# Designing an antibody Fv against a TrmB family regulator

The target is a TrmB family transcriptional regulator from Bifidobacterium.

Target sequence (residues written without a prefix): MELIGPSVVVLMRQLNVFLGRHIREANMTASELMYLAPLYEEDGLTQERLSAVLAVNKAATARIVRKLESKNLVLRRTQMDDRRSKRIWLTPQAKALEPTIRGLRDEWDAYVTQGMTDEEVSFLERRLAHMAERAKQLNATQANE

Starting Fv (heavy chain H: and light chain L:, each numbered sequentially): VH: QVQLVQSGAEVKKPGSSVKVSCKASGGSIGYFYLSWVRQAPGQGLEWMGWILAAVNLTNYAQKFQGRVIITADESSNTAYMELNSLKSEDTAVYYCAKAEVIYEKSDSGSYYMYFDIWGQGTMVTVSS VL: DIVLTQTPLSLPVSLGDQASISCRSSQSLSRSNGNNRLHWYLQKPGQSPKLLIYKVSNRYSGVPDRFSGSGSGTDFTLKISRVEAEDLGVYFCSQETPLLKFTFGAGTKLELK

Backbone model:
């Protein structure tokens, strides 16, 4: 029985290498690209919502959003209500990049799942999502200790 | 409505280089994928590569990797294709073309691309 | 690179004939979502290519219903039910990969006998 953790680490590292190679000319990091992906699904997310979707802390989100803003890939807009929340909107430059980003994701998924049936891929996706939720619970419980 | 106007015909010797220009109007060249496609006399179409200038991203067909350089100058709204080490088989009409991107949410969020606006073409003749 | 092989390279017809053009891909073009990014262009003499059919079977705006496309995976077909003079020219299939690399078939010249 092989341990799950080493395989997850390899997958994450190789994904970062793959993404980095394909966007090197655009002066972007793989992390920045991963932060753009949720905005292509729903533009105008708050920083809180973006942090939640990506399962990262608010300080990390704020840092990457500032980098994306400095590269003219997102704009931050303050809402007019008293809640003091800011929404993150894609710029025209980031919108033009969407086919490339989606294509990278499609190429990666197709390559790493080659030889699997649709049923096997669906099963794996569900089990990985379950493990991710378990890992978030573990870390939330230990942070309270 | 975007329009693309290319530089004039060129005659070159083998071993030299050619640089063809493509000036856009009716839209910013930085915000769409601008491709170069060539067609040898009596032959089919060959995609050479594209540029997305606003984010400084290029993509080349493997056949032309190392021989073609695609650039853009956003201030003049003009793209360029430079082909080096010319051979007689590089004799062709060279087109620039704008890629249109269609996103269909109802089709599992998929999209596709096609070339909807083409320049008039630039004949490049390579002869000794 | 994905190679698209068109047959025939030349298709002589009489006006009113049915015409059928094949495009075969060196690799399956089926995506995980079932999508096949295979398109057809028509280039009339002295003109740049124009889109005819997108995503295998969808007619582009203004394209007459006598044009139809079909196929999946590696084998695709363009059919013209009743050839008219304005249909003469060279037909190309094309595809794009997820990384947005494009290839074209060599073309099929539809011409009068």
């Amino acid at each position: 029985m092989e341990l799950i953790g080493p395989s997850v680490v390899v997958l994450m590292r190789q994904l970062n290498v793959f993404l980095g190679r394909h966007i090197r000319e655009a002066n972007m990091t793989a992390s920045e690209l991963m932060y753009l992906a949720p905005l292509y699904e729903e533009d105008g997310l708050t920083q809180e919502r973006l942090s939640a979707v990506l399962a990262v802390n608010k300080a990390a989100t704020a840092r990457i959003v500032r980098k994306l803003e400095s590269k003219n890939l997102v704009l931050r807009r303050t809402q007019m209500d008293d809640r003091r929340s800011k929404r993150i909107w894609l710029t025209p430059q980031a919108k033009a990049l969407e086919p490339t980003i989606r294509g990278l994701r499609d190429e990666w998924d197709a390559y790493v799942t080659q030889g699997m049936t649709d049923e096997e891929v669906s099963f794996l996706e569900r089990r990985l999502a379950h493990m991710a939720e378990r890992a978030k619970q573990l870390n939330a419980t230990q942070a309270n200790e | 409505q975007v329009q693309l106007v290319q530089s004039g015909a060129e005659v070159k010797k083998p071993g030299s280089s050619v640089k063809v220009s493509c000036k856009a109007s009716g839209g910013s060249i930085g915000y769409f994928y601008l491709s170069w496609v060539r067609q040898a006399p009596g032959q089919g179409l060959e995609w050479m590569g594209w540029i997305l200038a606003a984010v400084n991203l290029t993509n080349y067909a493997q056949k032309f990797q190392g021989r073609v350089i695609i650039t853009a100058d956003e201030s003049s709204n003009t793209a360029y294709m430079e082909l080096n080490s010319l051979k007689s088989e590089d004799t062709a009409v060279y087109y620039c073309a704008k890629a249109e991107v269609i996103y269909e949410k109802s089709d599992s969020g998929s999209y596709y691309m096609y070339f909807d606006i083409w320049g008039q073409g630039t004949m490049v003749t390579v002869s000794s | 690179d994905i190679v698209l092989t068109q047959t025939p390279l030349s298709l002589p017809v009489s006006l009113g004939d049915q015409a059928s053009i094949s495009c075969r891909s060196s690799q399956s073009l089926s995506r995980s979502n079932g999508n096949n990014r295979l398109h057809w262009y028509l280039q009339k003499p002295g003109q740049s290519p124009k889109l005819l059919i997108y995503k295998v079977s969808n007619r582009y705006s203004g394209v007459p219903d006598r044009f139809s496309g079909s196929g999946s995976g590696t084998d695709f077909t363009l059919k013209i039910s009743r050839v008219e003079a304005e249909d003469l020219g060279v037909y190309f299939c094309s595809q794009e990969t997820p990384l947005l690399k494009f290839t074209f078939g060599a073309g099929t010249k539809l011409e009068l006998k």

All structures and binding effects described here are computed predictions, not experimental measurements.

## The loops around the target's helices

Trial 1. What does H:I29F/L:N35G do, given that neither original residue steadily touches the target?

Prediction: Binding is expected to strengthen, and this becomes the parent sequence. Neither new residue makes steady contact, but H:Y31 reaches A96, H:V55 replaces H:A54 against Q93, and L:N33 hydrogen-bonds to D106. The swaps may act indirectly, through loop shape.

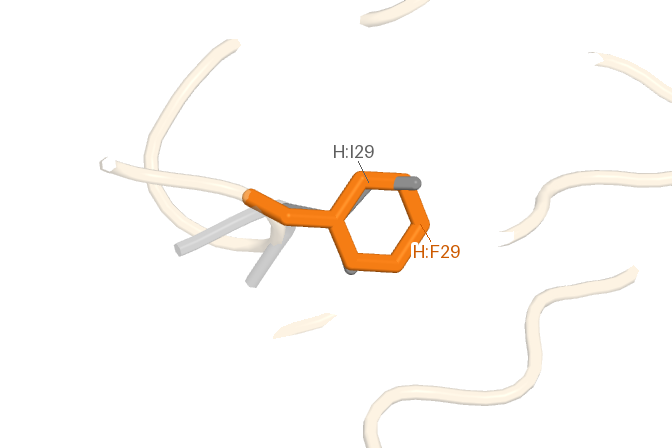
H:I29F, with the old side chain gray and the new orange; target residues, blue in close-ups, are too distant to appear. In every panel, a dashed line is a polar contact in that particular model; the text follows the consensus of the predictions, so the two can differ.

Trial 2. H:L57 rests on T100, while H:Y111 lies against E98, P99 and R102 and hydrogen-bonds to E98. How does H:L57Y/H:Y111F fare?

Prediction: The calculation disfavors it. H:Y57 contacts E25, A26 and T100 and bonds to the H22 backbone, but H:T58 loses its backbone bond to E25. H:F111 keeps its packing but lacks the hydroxyl that bonds to E98. These losses may outweigh the gains.

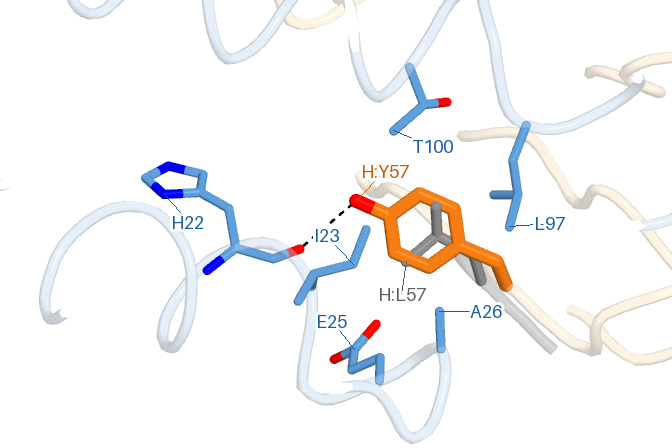
H:L57Y beside target H22, E25, A26 and T100.

Trial 3. H:L52 contacts A96 and L97, H:Y111 covers E98, P99 and R102, and L:P98 meets G103, D106 and E107. What follows from H:L52A/H:Y111N/L:P98I?

Prediction: Computed binding is much weaker, with no reliable placement of the Fv. Shrinking two packing side chains plausibly contributes, though no swap is isolated.

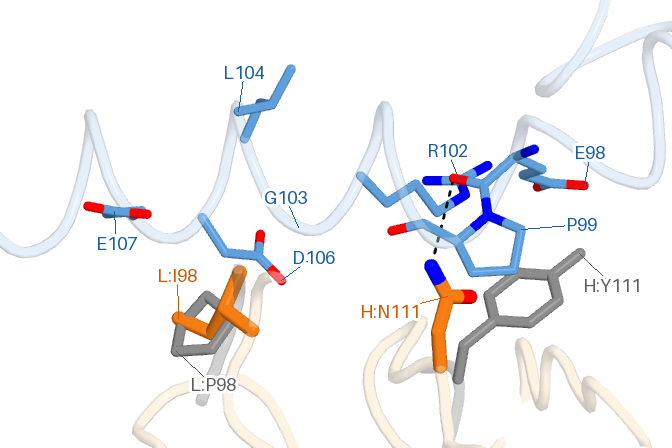
L:P98I and H:Y111N near target E98, P99, G103 and E107.

Trial 4. What about H:V55Q/L:L99N, where the valine touches Q93 and the leucine nestles among H22, L104 and E107?

Prediction: The pair is expected to reduce affinity sharply. No dependable complex emerges, but a polar amide may be a poor substitute for leucine beside hydrophobic L104.

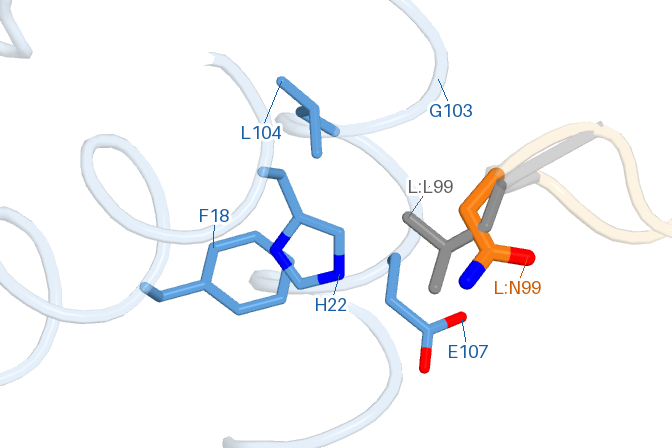
L:L99N overlaid on the parent pose, near target F18, H22, L104 and E107.

## CDR-H3 and its neighbors

Trial 5. H:V101 touches P99, whereas H:S110 and H:Y114 have no steady target partner. What is the effect of H:V101T/H:S110T/H:Y114M?

Prediction: The calculation favors it, making it the new parent sequence. H:T101 stays on P99, H:T110 hydrogen-bonds to D106, and H:M114 makes no steady contact. H:Y103 now meets R102, and the H:G109 backbone bonds to R102 and R105. Together, the swaps may seat CDR-H3 better along this charged helix.

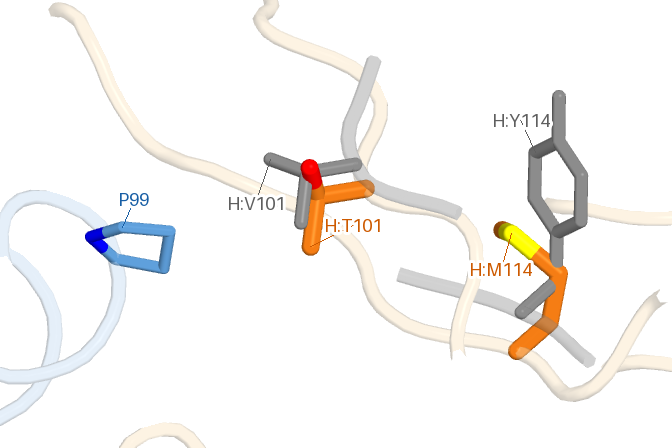
H:V101T and H:Y114M with target P99.

Trial 6. Neither H:I102 nor L:N36 consistently contacts the target. Does H:I102V/L:N36S matter?

Prediction: Modelled binding is about the same, so the parent sequence stays. Both positions remain off the interface, which may explain the tolerance, although L:P98 loses contact with G103.

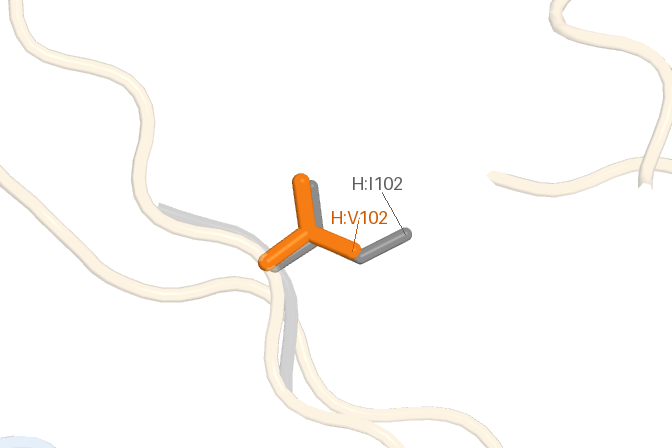
H:I102V, with no target residue near enough to draw.

Trial 7. H:Y33 leans on P99 and hydrogen-bonds to the A96 and T100 backbones and the T100 side chain. H:V55 touches Q93, and L:P98 meets G103, D106 and E107. How does H:Y33I/H:V55I/L:P98L compare?

Prediction: It is strongly disfavored by the calculation, and the binding geometry is uncertain. Isoleucine cannot supply tyrosine's side-chain hydrogen bonds, and leucine may fit poorly against G103.

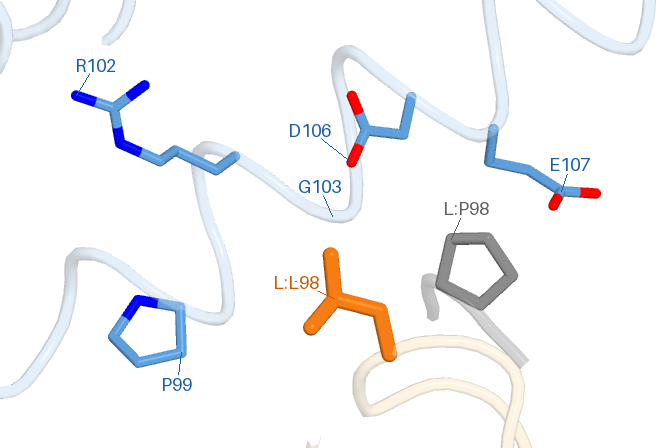
L:P98L overlaid on the parent pose, near target G103, D106 and E107.

Trial 8. H:T110 bonds to D106, and L:L100 sits against P99. What happens with H:T110P/L:L100P?

Prediction: Binding is predicted to weaken greatly. Neither proline holds a contact, H:Y103 leaves R102, and H:S108 and H:G109 lose backbone bonds to R105. H:A54 gains Q93 and L:R31 forms a salt bridge with D106, apparently without compensating. Proline's constrained backbone may distort the loops.

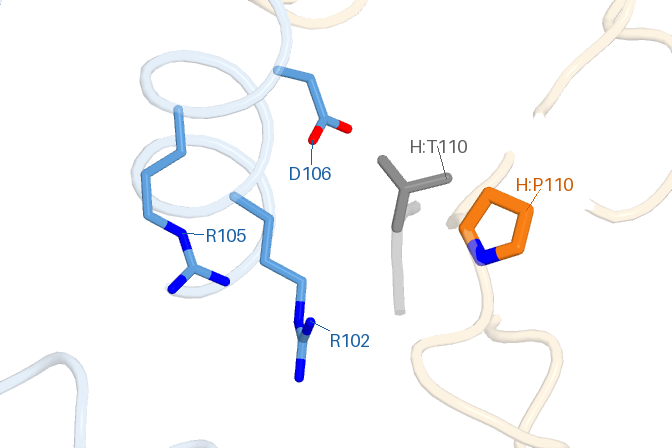
H:T110P near target R102, R105 and D106.

## The light-chain side

Trial 9. H:I102 lacks steady contact, and L:S32 only grazes D118. What does H:I102V/L:S32G change?

Prediction: Expected affinity hardly moves. H:V102 stays clear and L:G32 brushes A110. A new H:S108 backbone bond to R102 may offset the loss of H:Y103 packing there.

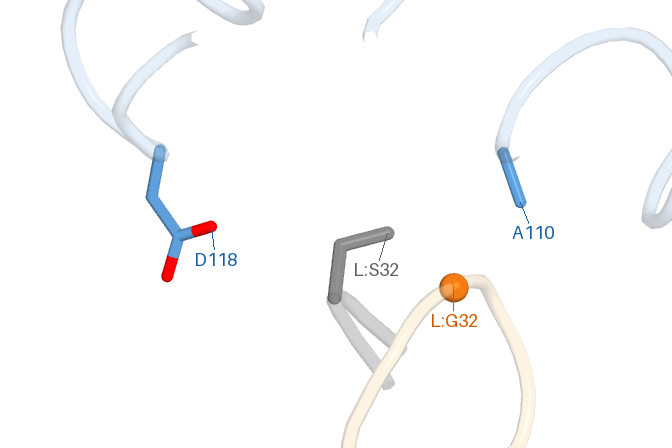
L:S32G with target A110 and D118.

Trial 10. H:N56 lightly touches E25 and A26, as L:S32 does D118. How is H:N56A/L:S32F judged?

Prediction: It is computed to be roughly neutral. L:F32 packs against D118, V121 and S122, H:A56 skims E25, and H:Y31 loses A96. Extra contact at the rim seems to offer no net benefit here.

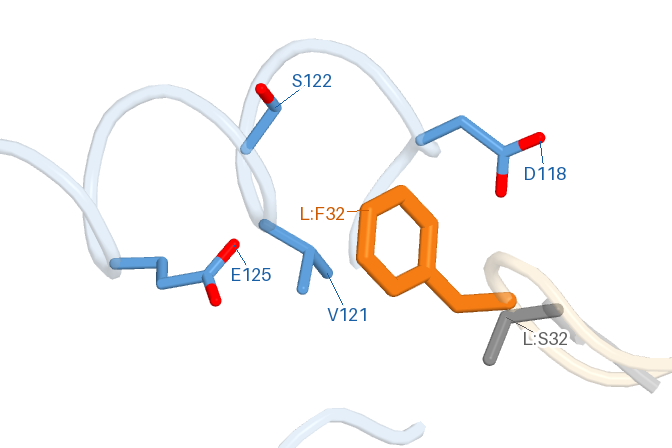
L:S32F beside target D118, V121, S122 and E125.

Trial 11. L:R37 forms a salt bridge with D106, and L:P98 contacts G103, D106 and E107. What comes of L:R37S/L:P98G?

Prediction: The swaps are computed to be unfavorable. L:S37 has no steady contact, and L:G98 scarcely reaches E107. Lost charge pairing, lost packing or both probably loosen the hold on this acidic patch.

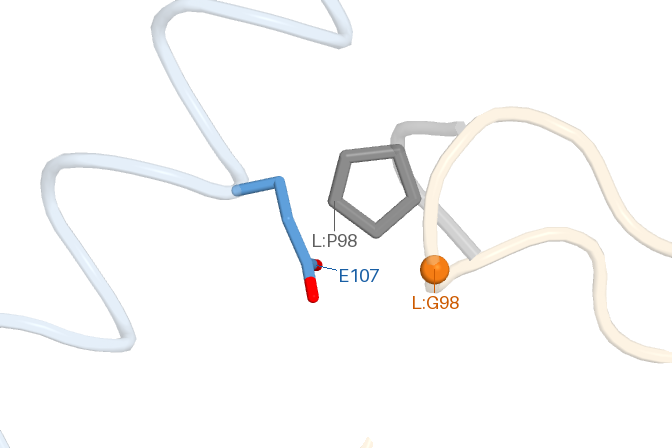
L:P98G near target E107, with the parent overlaid on the new pose.

Trial 12. What about H:A99I/L:S32G, where the alanine has no steady partner and the serine just reaches D118?

Prediction: Computed binding is essentially unchanged. Neither new residue engages the target, which may explain why, although L:L100 loses its P99 contact.

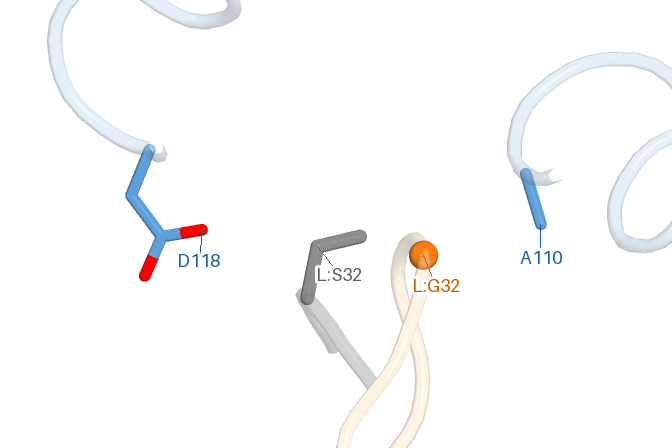
L:S32G shown with target A110 and D118.

Trial 13. The H:S108 backbone bonds to R105, and L:P98 lies on G103, D106 and E107. How does H:S108R/L:P98T perform?

Prediction: The calculation shows no clear preference. H:R108 forms a salt bridge with E125, while L:T98 touches G103 and hydrogen-bonds to E107. The new interactions may simply balance those given up.

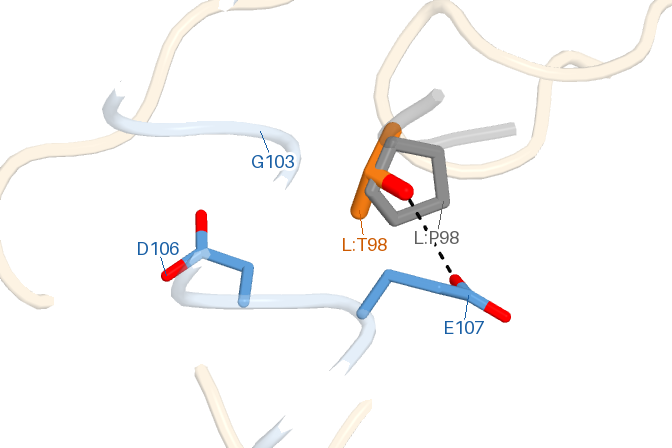
L:P98T beside target G103, D106 and E107.

## The central helix and the CDR-H2 edge

Trial 14. What results from H:L52Y/H:Y111H/L:P98S? The leucine contacts A96 and L97; the tyrosine, E98, P99 and R102; and the proline, G103, D106 and E107.

Prediction: Affinity is expected to fall steeply. H:Y52 keeps its partners and adds Q93, H:V55 reaches N27 and M28, and L:S98 trades packing for a bond to E107. However, H:H111 loses R102 and the E98 bond, while H:Y33 loses P99 and its T100 backbone bond. Gains at the edge apparently cannot repay disruption at the center.

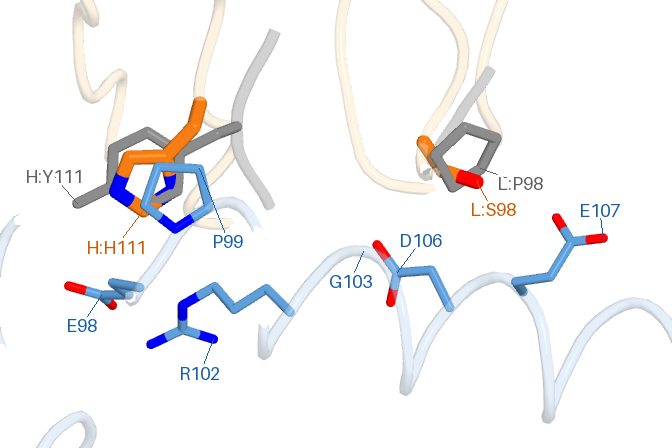
H:Y111H and L:P98S near target E98, P99, R102 and E107.

Trial 15. H:N56 brushes E25 and A26, and H:T58 hydrogen-bonds to E25 through backbone and side chain. What does H:N56K/H:T58K do?

Prediction: Modelled affinity stays level. Both lysines make only glancing contact with E25, and L:L100 leaves P99. Charge attraction may replace the lost hydrogen bonds, or those bonds may contribute little.

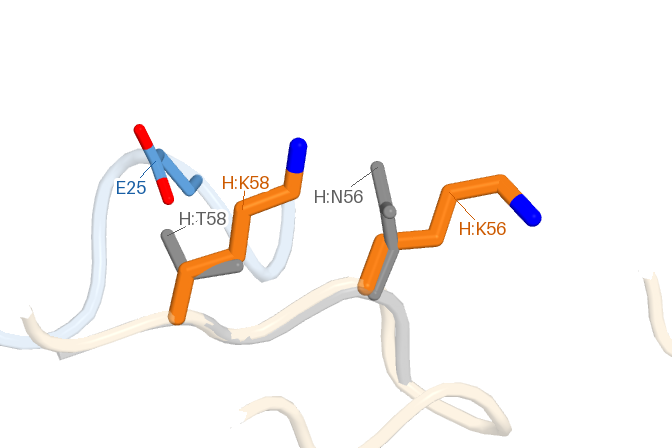
H:N56K and H:T58K with target E25.

Trial 16. H:Y111 spans E98, P99 and R102, and L:L99 contacts H22, L104 and E107. How does H:Y111N/L:L99A fare?

Prediction: Binding is predicted to weaken. H:N111 retains only P99, and L:A99 merely skims G103 and E107, though H:V55 gains L97. The shorter side chains probably leave both sites underfilled.

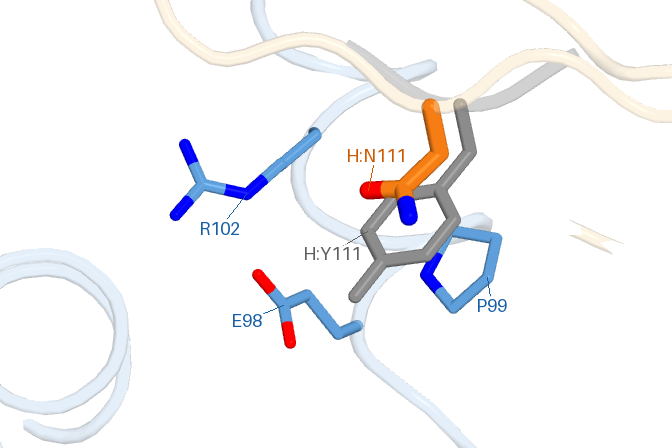
H:Y111N beside target E98, P99 and R102.

Trial 17. H:Y33 engages A96, P99 and T100, and H:Y111 engages E98, P99 and R102. What follows from H:Y33S/H:Y111H?

Prediction: It is computed to be highly unfavorable, leaving no trustworthy pose to inspect. Removing both tyrosines likely costs packing and hydrogen bonds around P99.

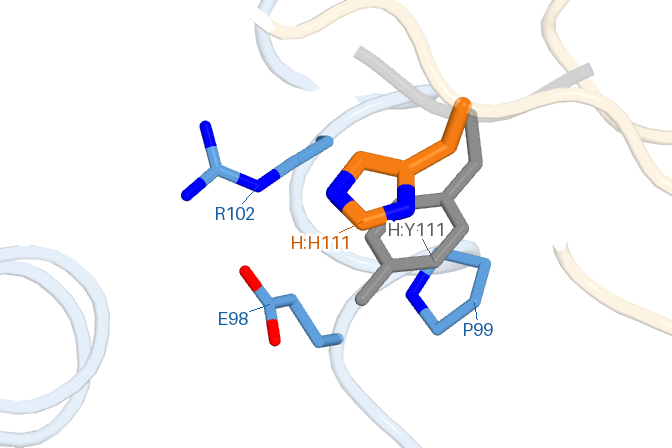
H:Y111H with target E98, P99 and R102.

## The whole interface

The best predicted design is the parent sequence from trial 5, carrying H:I29F/H:V101T/H:S110T/H:Y114M/L:N35G.

Final Fv: VH: QVQLVQSGAEVKKPGSSVKVSCKASGGSFGYFYLSWVRQAPGQGLEWMGWILAAVNLTNYAQKFQGRVIITADESSNTAYMELNSLKSEDTAVYYCAKAETIYEKSDSGTYYMMFDIWGQGTMVTVSS VL: DIVLTQTPLSLPVSLGDQASISCRSSQSLSRSNGGNRLHWYLQKPGQSPKLLIYKVSNRYSGVPDRFSGSGSGTDFTLKISRVEAEDLGVYFCSQETPLLKFTFGAGTKLELK

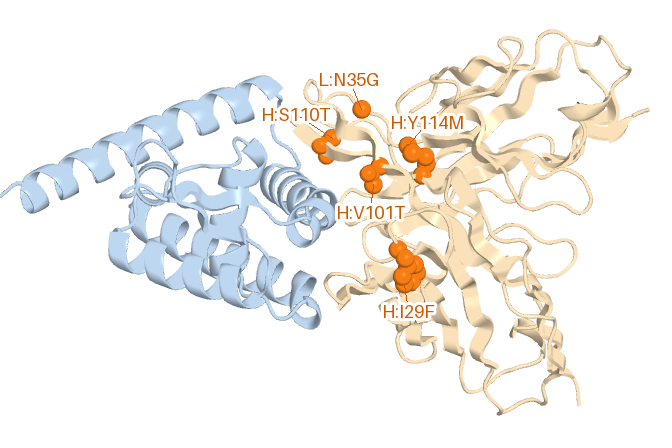
The final complex, with the target pale blue, the binder pale orange and side chains changed from the start as orange spheres.

The predictions favor tyrosines at H:33 and H:111, whose rings pack around target P99 while their hydroxyls offer hydrogen bonds. They also favor leucines at H:52 and L:99 against L97 and L104, a positive L:R37 opposite D106, and a compact residue at L:98, where proline serves and threonine is tolerated alongside H:S108R. In the preferred CDR-H3, H:T110 bonds to D106 and the backbone engages R102 and R105.

The calculations argue against shrinking the main packing residues or placing prolines at H:110 and L:100 together, while the swaps tried at L:32, H:56 and H:58 change little. Because every trial combines swaps, each single-position preference remains an inference.